Side-chain edits in an antibody Fv modeled against an Aquimarina DUF4248 protein

The starting design is an antibody Fv that sits against a largely helical patch of a DUF4248 domain-containing protein from Aquimarina.

Target: MSGTIGKTNKRYKAVSKTVLHQAYQCSPYTFRQWIKKINRKLGSYSGGLYTPKQVKIIIDHLGEPPLLEDVIYQSKY

Starting design: VH: DVKLQESGGGLVQPGGSLKLSCAASGFILDDDQYSWVRQTPEKRLEWVAYIDTGDGSTYYPDTVKGRFTISRDNAKNTLYLQMNSLKEDTAMYYCARKTFLGRYGLIMDVWGAGTTVTVSS VL: DIQMTQSPSSLSASLGGKVTITCKASQDIYKRVAWYQHKPGKGPRLLIHYASRLQPGIPSRFSGSGSGRDYSFSISNLEPEDIATYYCLQYYDPETFGGGTKLEIK

Computed backbone of the complex, before any changes:
């Protein structure tokens, strides 16, 4: 039985802007335009990565990216 | 009621200039994206100008780059298309607002009824 | 530029019937396809975006599907008000439109 896909306790990775816009299948310029309304909520981008909390904020705003596996941990063990 | 209304079309000679207006009502031109799109006599649709009113950036296809300028006037809640050095530019000109739909992208959902530009000797 | 090849260029159908229009992109466009209805004297009307998502207020007899490069749009239970020209638009990159399909009701 496949189980509980669709309502998961997902653990987001810390990922770069590049990983995120690629997961959304859009250009870096397009991604920047998509998130500009939430820039105050996101806070600072430090160390070249968004934190898992910031990734969650982005996903709550945009919806889940088509390549979700690039931004989550999927443990099988 | 959100609306866009174009005006300023007309007959113009080759090499001439014309400025189109697009008045917005029911919403304020702010932090959004807008385009001018034209329908040629062959019934093809093509975009000819784009503006992000949040940061003021603009884009144009090569066919009109350097000849067309999109701009806005916040006080009048109006977009403009300045068209210079007119040549094969006869068309119906529409303005359109892009709406942000998250991961689904930016989509032109509000259009005006258009204004006609005819370039002839 | 991404080319959108729309077929057919015109078609004729009976009231209550069903028609299907297709667009093929020259590359993957990741479902960033919209379908517009255009009537003389009016601006284009957005019907569907993201290949299959119906705009609010658009009847469910309009539908869209597809992925990758291949997309289709259908109207079922044709009504007289559906007489129009229909266009696909890709919006993955600078927008390009399909050539349009003129629909007549016989």
């Amino acid at each position: 039985m496949s189980g509980t896909i669709g309502k998961t306790n997902k653990r987001y990775k810390a990922v770069s802007k590049t990983v995120l816009h690629q997961a959304y299948q859009c250009s870096p310029y397009t991604f920047r335009q998509w998130i500009k309304k939430i820039n105050r909520k996101l806070g600072s981008y430090s160390g070249g990565l968004y934190t898992p909390k910031q990734v969650k904020i982005i996903i709550d705003h945009l919806g889940e990216p088509p390549l979700l596996e690039d931004v989550i941990y999927q443990s099988k063990y | 009621d959100v609306k866009l209304q174009e005006s300023g079309g007309g007959l113009v000679q080759p090499g001439g200039s014309l400025k189109l207006s697009c008045a917005a009502s029911g919403f304020i031109l702010d932090d959004d994206q807008y385009s001018w799109v034209r329908q040629t006599p062959e019934k093809r649709l093509e975009w000819v100008a784009y503006i992000d009113t949040g940061d003021g950036s603009t884009y144009y296809p090569d066919t009109v780059k350097g000849r067309f300028t999109i701009s806005r006037d916040n006080a009048k809640n109006t977009l403009y298309l300045q068209m210079n050095s007119l040549k094969e530019d006869t068309a119906m000109y529409y303005c359109a607002r892009k709406t942000f739909l998250g991961r689904y992208g930016l989509i032109m959902d509000v259009w005006g009824a258009g204004t006609t530009v005819t370039v002839s000797s | 530029d991404i080319q959108m090849t729309q077929s057919p260029s015109s078609l004729s159908a009976s009231l209550g019937g069903k028609v299907t229009i297709t667009c093929k992109a020259s590359q993957d466009i990741y479902k960033r396809v919209a379908w517009y209805q255009h009537k003389p004297g009016k601006g284009p009307r957005l019907l569907i975006h993201y290949a299959s998502r119906l705009q609010p207020g658009i009847p469910s007899r309009f539908s869209g599907s597809g992925s990758g490069r291949d997309y289709s749009f259908s109207i079922s239970n044709l009504e007289p008000e559906d007489i129009a020209t229909y266009y696909c638009l890709q919006y993955y990159d600078p927008e390009t439109f399909g050539g349009g399909t003129k629909l007549e009701i016989k």

Residues are numbered sequentially along each chain; binder residues carry VH or VL. From CDR-H3, VH Phe100 and VH Arg103 reach target Tyr24, Trp34, His61, Leu62 and Glu64. CDR-H2 meets target Tyr29 and Lys36, while CDR-L1 lies beside target Tyr24 and Gln25. All structures and binding effects here are computed estimates, untested by experiment. Each variant is built on and compared with the incumbent, the best design so far.

VL Tyr30Arg replaces a CDR-L1 ring that packs against target Gln25. The variant is predicted to bind far worse. No reliable complex emerges, perhaps because flexible, charged arginine cannot offer the glutamine the same flat surface.

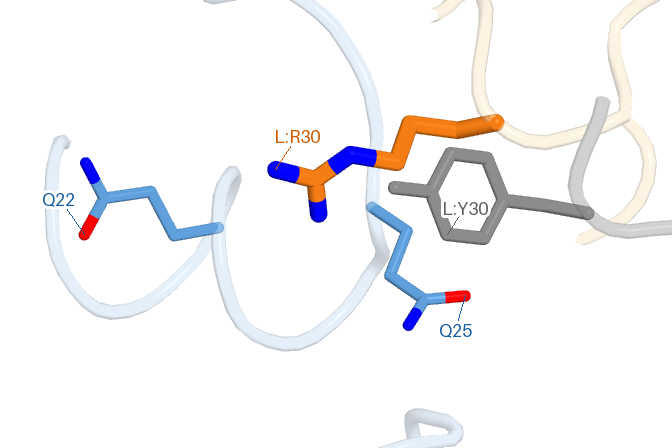
VL Tyr30Arg near target Gln22 and Gln25, with the old side chain gray, the new one orange and target residues blue. Dashes in these pictures mark polar contacts in a single prediction; the text goes by what most predictions agree on, which may be fewer bonds.

VH Phe100Ala trims a side chain that rests on target Trp34, His61 and Leu62. Predicted binding is far worse, and the Fv has no dependable placement. A methyl group presumably leaves this largely hydrophobic patch uncovered.

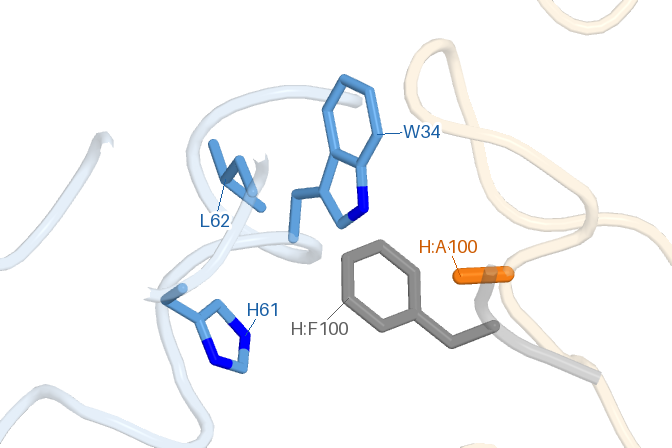
VH Phe100Ala with target Trp34, His61 and Leu62.

VL Arg32Trp changes a CDR-L1 residue that hydrogen-bonds to the backbone of target Tyr24 and Gln25. This variant is predicted to bind far worse. Its position on the target is uncertain; the rigid indole may be too bulky here.

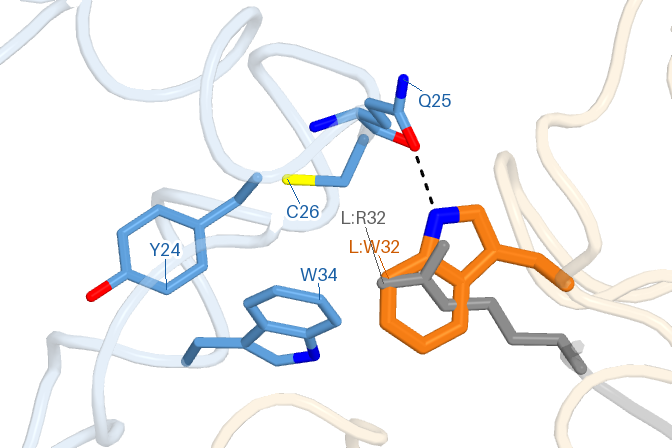
VL Arg32Trp with target Tyr24, Gln25, Cys26 and Trp34.

VL Arg32His exchanges the same backbone-bonding arginine for a smaller ring. It is predicted to bind better and becomes the incumbent. The histidine only grazes target Gln25 and Trp34, but VH Arg103 gains packing against target Pro66. The original hydrogen bonds thus seem dispensable, and a compact polar residue may let neighboring loops settle closer.

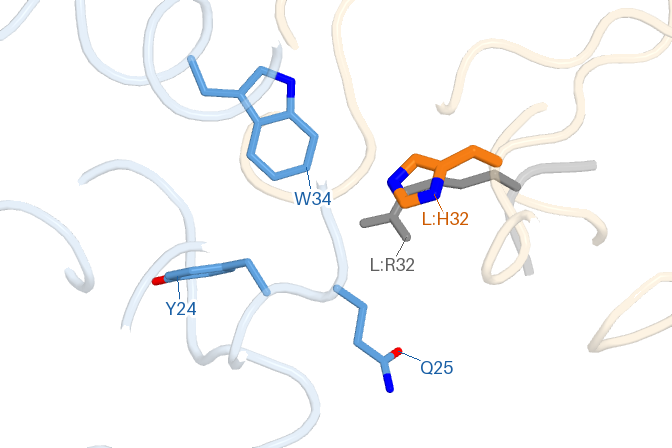
VL Arg32His with target Tyr24, Gln25 and Trp34.

VH Arg103Asn shortens a residue that packs against target Tyr24, Leu62 and Pro66, pairs backbones with Leu62 and hydrogen-bonds to the Glu64 backbone. The prediction is for far worse binding. The complex cannot be modeled with confidence, probably because asparagine lacks the reach to span these residues.

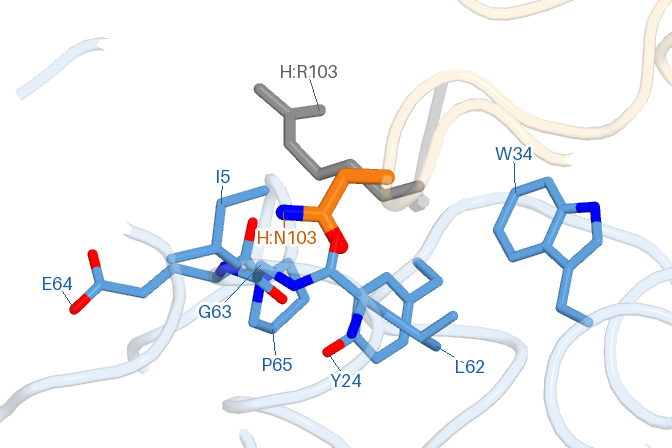
VH Arg103Asn, laid onto the earlier design's pose, with target Tyr24, Trp34, Leu62 and Glu64.

VH Arg103Asn + VL Tyr30Leu + VL His32Leu alters that arginine together with the tyrosine on target Gln25 and the histidine brushing target Gln25 and Trp34. The combination is predicted to bind far worse, and no convincing arrangement is found. Since the asparagine does this alone, little can be inferred about either leucine.

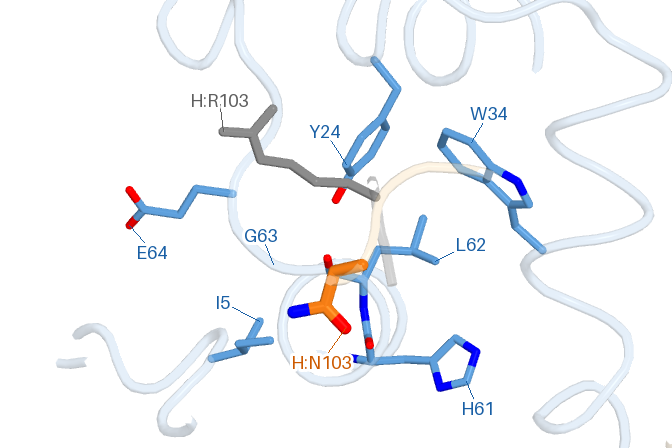
The VH Arg103Asn edit of this variant, laid onto the earlier design's pose, with target Tyr24, Trp34, Leu62 and Glu64.

VH Phe100Leu puts an aliphatic residue in place of the ring on target Trp34, His61 and Leu62. It is predicted to bind worse. Leucine keeps only the Trp34 contact, suggesting that hydrophobicity helps but a broader surface is needed to cover the patch.

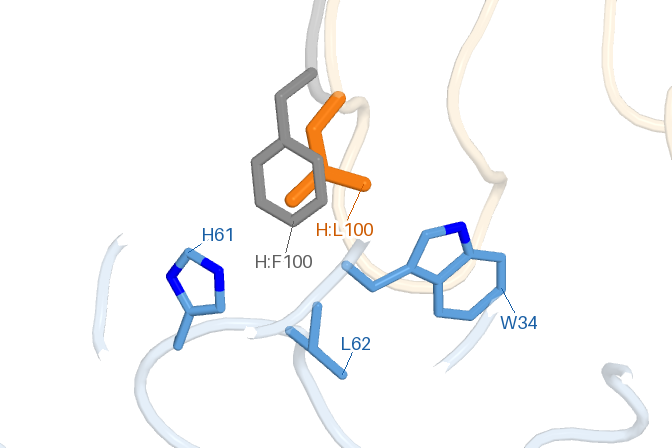
VH Phe100Leu with target Trp34, His61 and Leu62.

VL Tyr91Asp changes a CDR-L3 residue with no persistent target contact. The variant is predicted to bind far better and takes over as incumbent. The aspartate merely skims target Thr30, yet VL His32 now hydrogen-bonds to the target Gln25 backbone and packs against Trp34, while VH Tyr59 hydrogen-bonds to target Lys36. The benefit appears indirect: removing the ring or adding the charge may reposition the histidine.

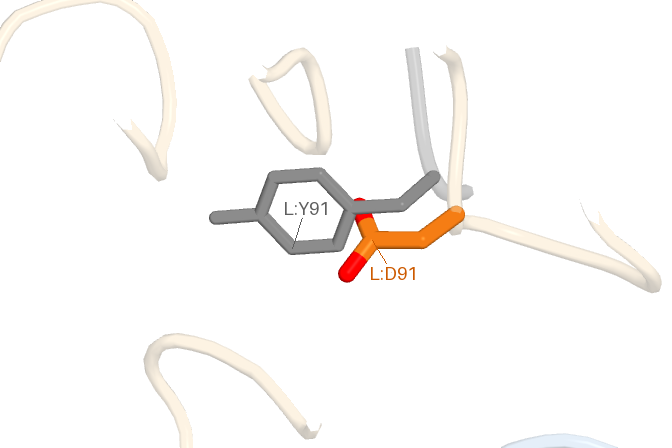
VL Tyr91Asp, with no target residue close enough to be drawn.

VH Gln33Met + VH Asp52Ser + VL His32Tyr edits three sites. The glutamine lightly touches target Gln33 and Lys36, the aspartate packs and forms a salt bridge with Lys36, and the histidine holds target Gln25 and Trp34. Together the edits are predicted to bind far worse, leaving the complex ill-defined. Lost charge pairing or crowding by tyrosine could be responsible, but the effects cannot be separated.

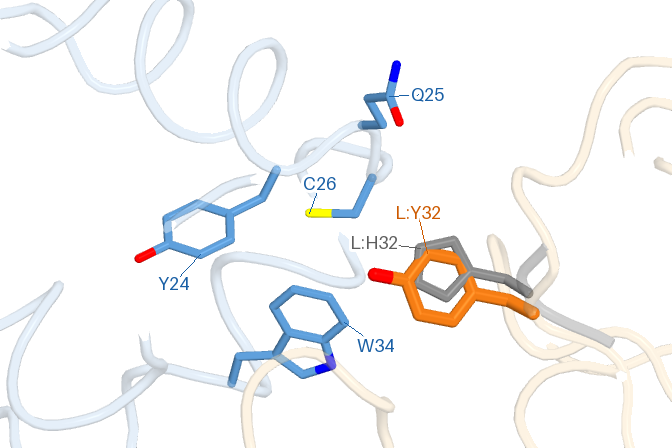
The VL His32Tyr edit of this variant with target Tyr24, Gln25, Cys26 and Trp34.

In VH Leu101Tyr + VH Gly102Lys + VL Ser52Asp, the glycine starts in marginal contact with target Trp34, His61 and Leu62, while the other two residues make no lasting contact. Predicted binding is better, and all three edits pass into the incumbent. The lysine packs against target Leu62, plausibly through its methylene chain; the tyrosine and aspartate stay off the target. VH Arg103 gains target Trp34, although VH Tyr59 loses its bond to Lys36. No single edit can be credited.

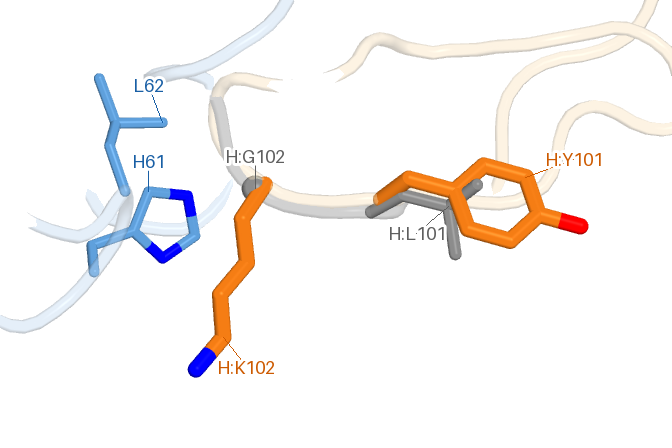
VH Gly102Lys and VH Leu101Tyr with target His61 and Leu62.

VH Asp52Ile removes a CDR-H2 carboxylate that, in this incumbent, packs against target Lys36. The variant is predicted to bind far worse. Isoleucine packs there too, so the contacts do not explain the drop. A negative charge near the lysine may matter even without a steady salt bridge.

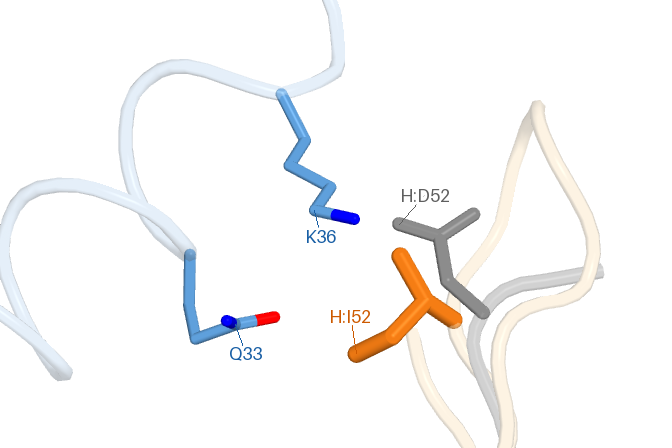
VH Asp52Ile with target Gln33 and Lys36.

VH Gly105Ser adds a side chain where CDR-H3 just reaches target Trp34. Far worse binding is predicted. Serine makes the same faint contact, but VH Arg103 loses its packing on target Tyr24, Trp34 and Pro66. Glycine probably allows a backbone shape or close approach that positions the arginine.

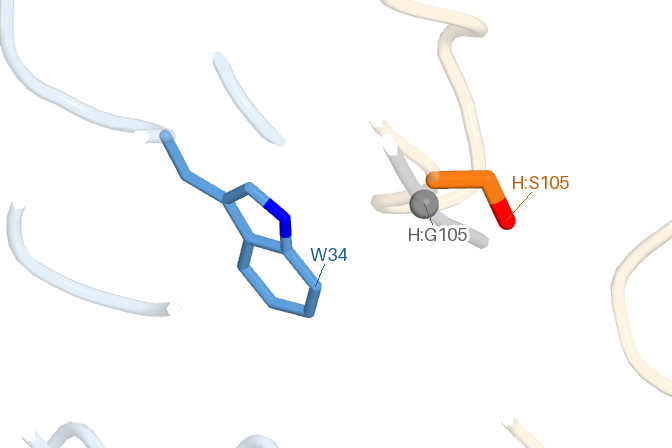
VH Gly105Ser with target Trp34.

VH Phe100Met substitutes a flexible chain for the ring on target Trp34, His61 and Leu62. It is predicted to bind far worse. Methionine retains Trp34 and Leu62 but misses His61, and VH Arg103 loses target Tyr24, Trp34 and its Glu64 bond. New contacts from VH Gln33 to the target Gln33 backbone and from VH Tyr59 to target Lys36 do not compensate. The rigid ring likely both covers the patch and braces the loop.

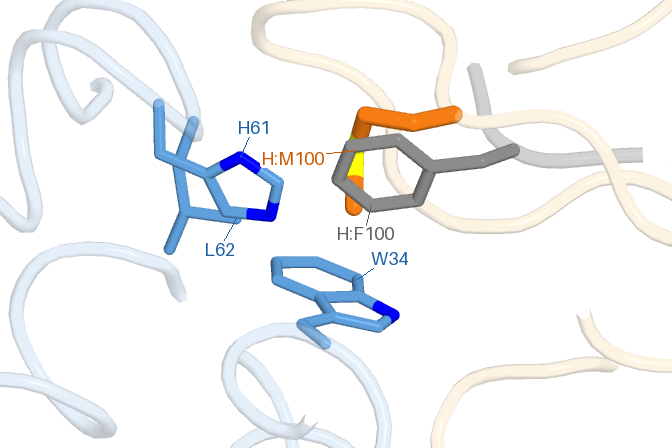
VH Phe100Met with target Trp34, His61 and Leu62.

VL Tyr92Ser shrinks a CDR-L3 residue that packs along target Gln25, Cys26 and Ser27 and hydrogen-bonds through its backbone to Ser27 and Thr30. Here the prediction is far worse binding. Serine holds none of these contacts. VL Asp93 gains target Tyr29, but VH Tyr50, Ser57 and Arg103 lose contacts with target Gln33, Lys36 and Trp34, respectively. The ring seems to seat the backbone for bonding.

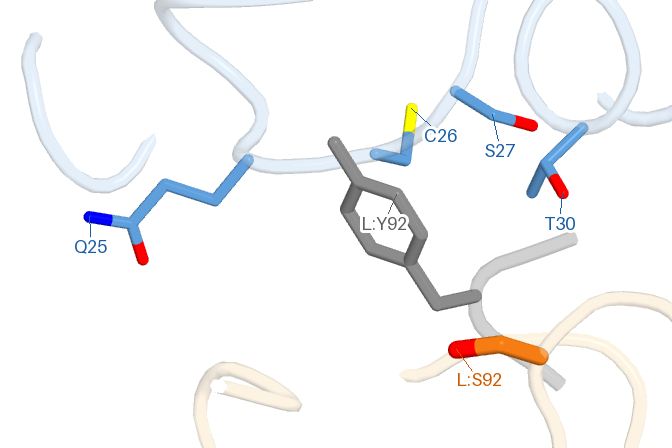
VL Tyr92Ser with target Gln25, Cys26, Ser27 and Thr30.

VH Arg103Leu replaces the residue now packed against target Tyr24, Trp34 and Pro66 and bonded to the Leu62 and Glu64 backbones. The variant is predicted to bind far worse. Leucine keeps the Leu62 backbone pairing but otherwise touches only target Gly63. New hydrogen bonds from VH Tyr59 to target Gln33 and Lys36, and from VH Lys102 to the target Asp60 backbone, fall short. As with asparagine, the missing length and guanidinium group are the likely cause.

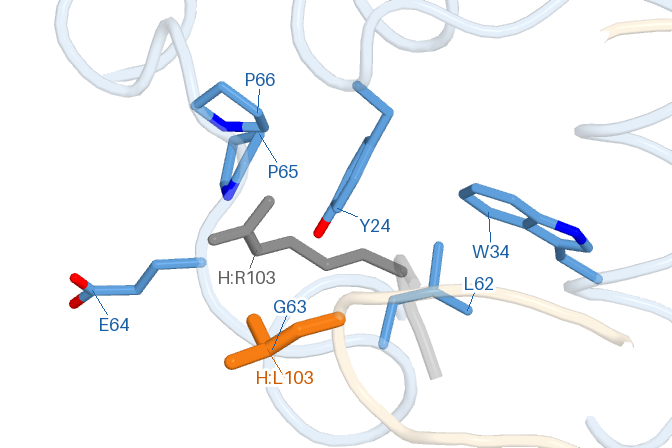
VH Arg103Leu with target Tyr24, Trp34, Leu62, Gly63, Glu64 and Pro66.

The best design overall carries VH Leu101Tyr + VH Gly102Lys + VL Arg32His + VL Ser52Asp + VL Tyr91Asp. It has a confidently modeled interface and is predicted to bind far better than the starting design.

Final design: VH: DVKLQESGGGLVQPGGSLKLSCAASGFILDDDQYSWVRQTPEKRLEWVAYIDTGDGSTYYPDTVKGRFTISRDNAKNTLYLQMNSLKEDTAMYYCARKTFYKRYGLIMDVWGAGTTVTVSS VL: DIQMTQSPSSLSASLGGKVTITCKASQDIYKHVAWYQHKPGKGPRLLIHYADRLQPGIPSRFSGSGSGRDYSFSISNLEPEDIATYYCLQDYDPETFGGGTKLEIK

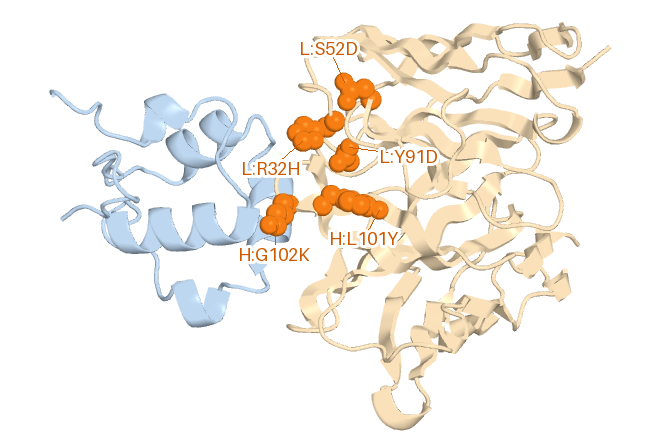
The whole final complex, with the target pale blue, the binder pale orange and side chains that differ from the start as orange spheres.

Against this target, the predictions favor a CDR-H3 with an aromatic ring at VH 100 covering target Trp34, His61 and Leu62, a long arginine at VH 103 reaching Tyr24, Pro66 and the Glu64 backbone, and glycine at VH 105. Along the target's Gln25 to Ser27 loop they favor tyrosines at VL 30 and VL 92 and a compact histidine at VL 32, supported by aspartate at VL 91. The target's lysines suit acidic partners: VH Asp52 lies against Lys36, and VH Asp55 and VH Asp32, neither of them varied, form salt bridges with Lys36 and Lys37, respectively. VH Lys102 adds packing on target Leu62, though it is tested only in combination.

The predictions argue against shrinking the contacting tyrosines or VH Arg103, arginine at VL 30, aliphatic substitutes for VH Phe100, tryptophan at VL 32, a hydrophobic residue at VH 52 and even a small side chain at VH 105. The modeled gains come instead from edits at or beside the interface that leave its anchors in place and appear to seat them better.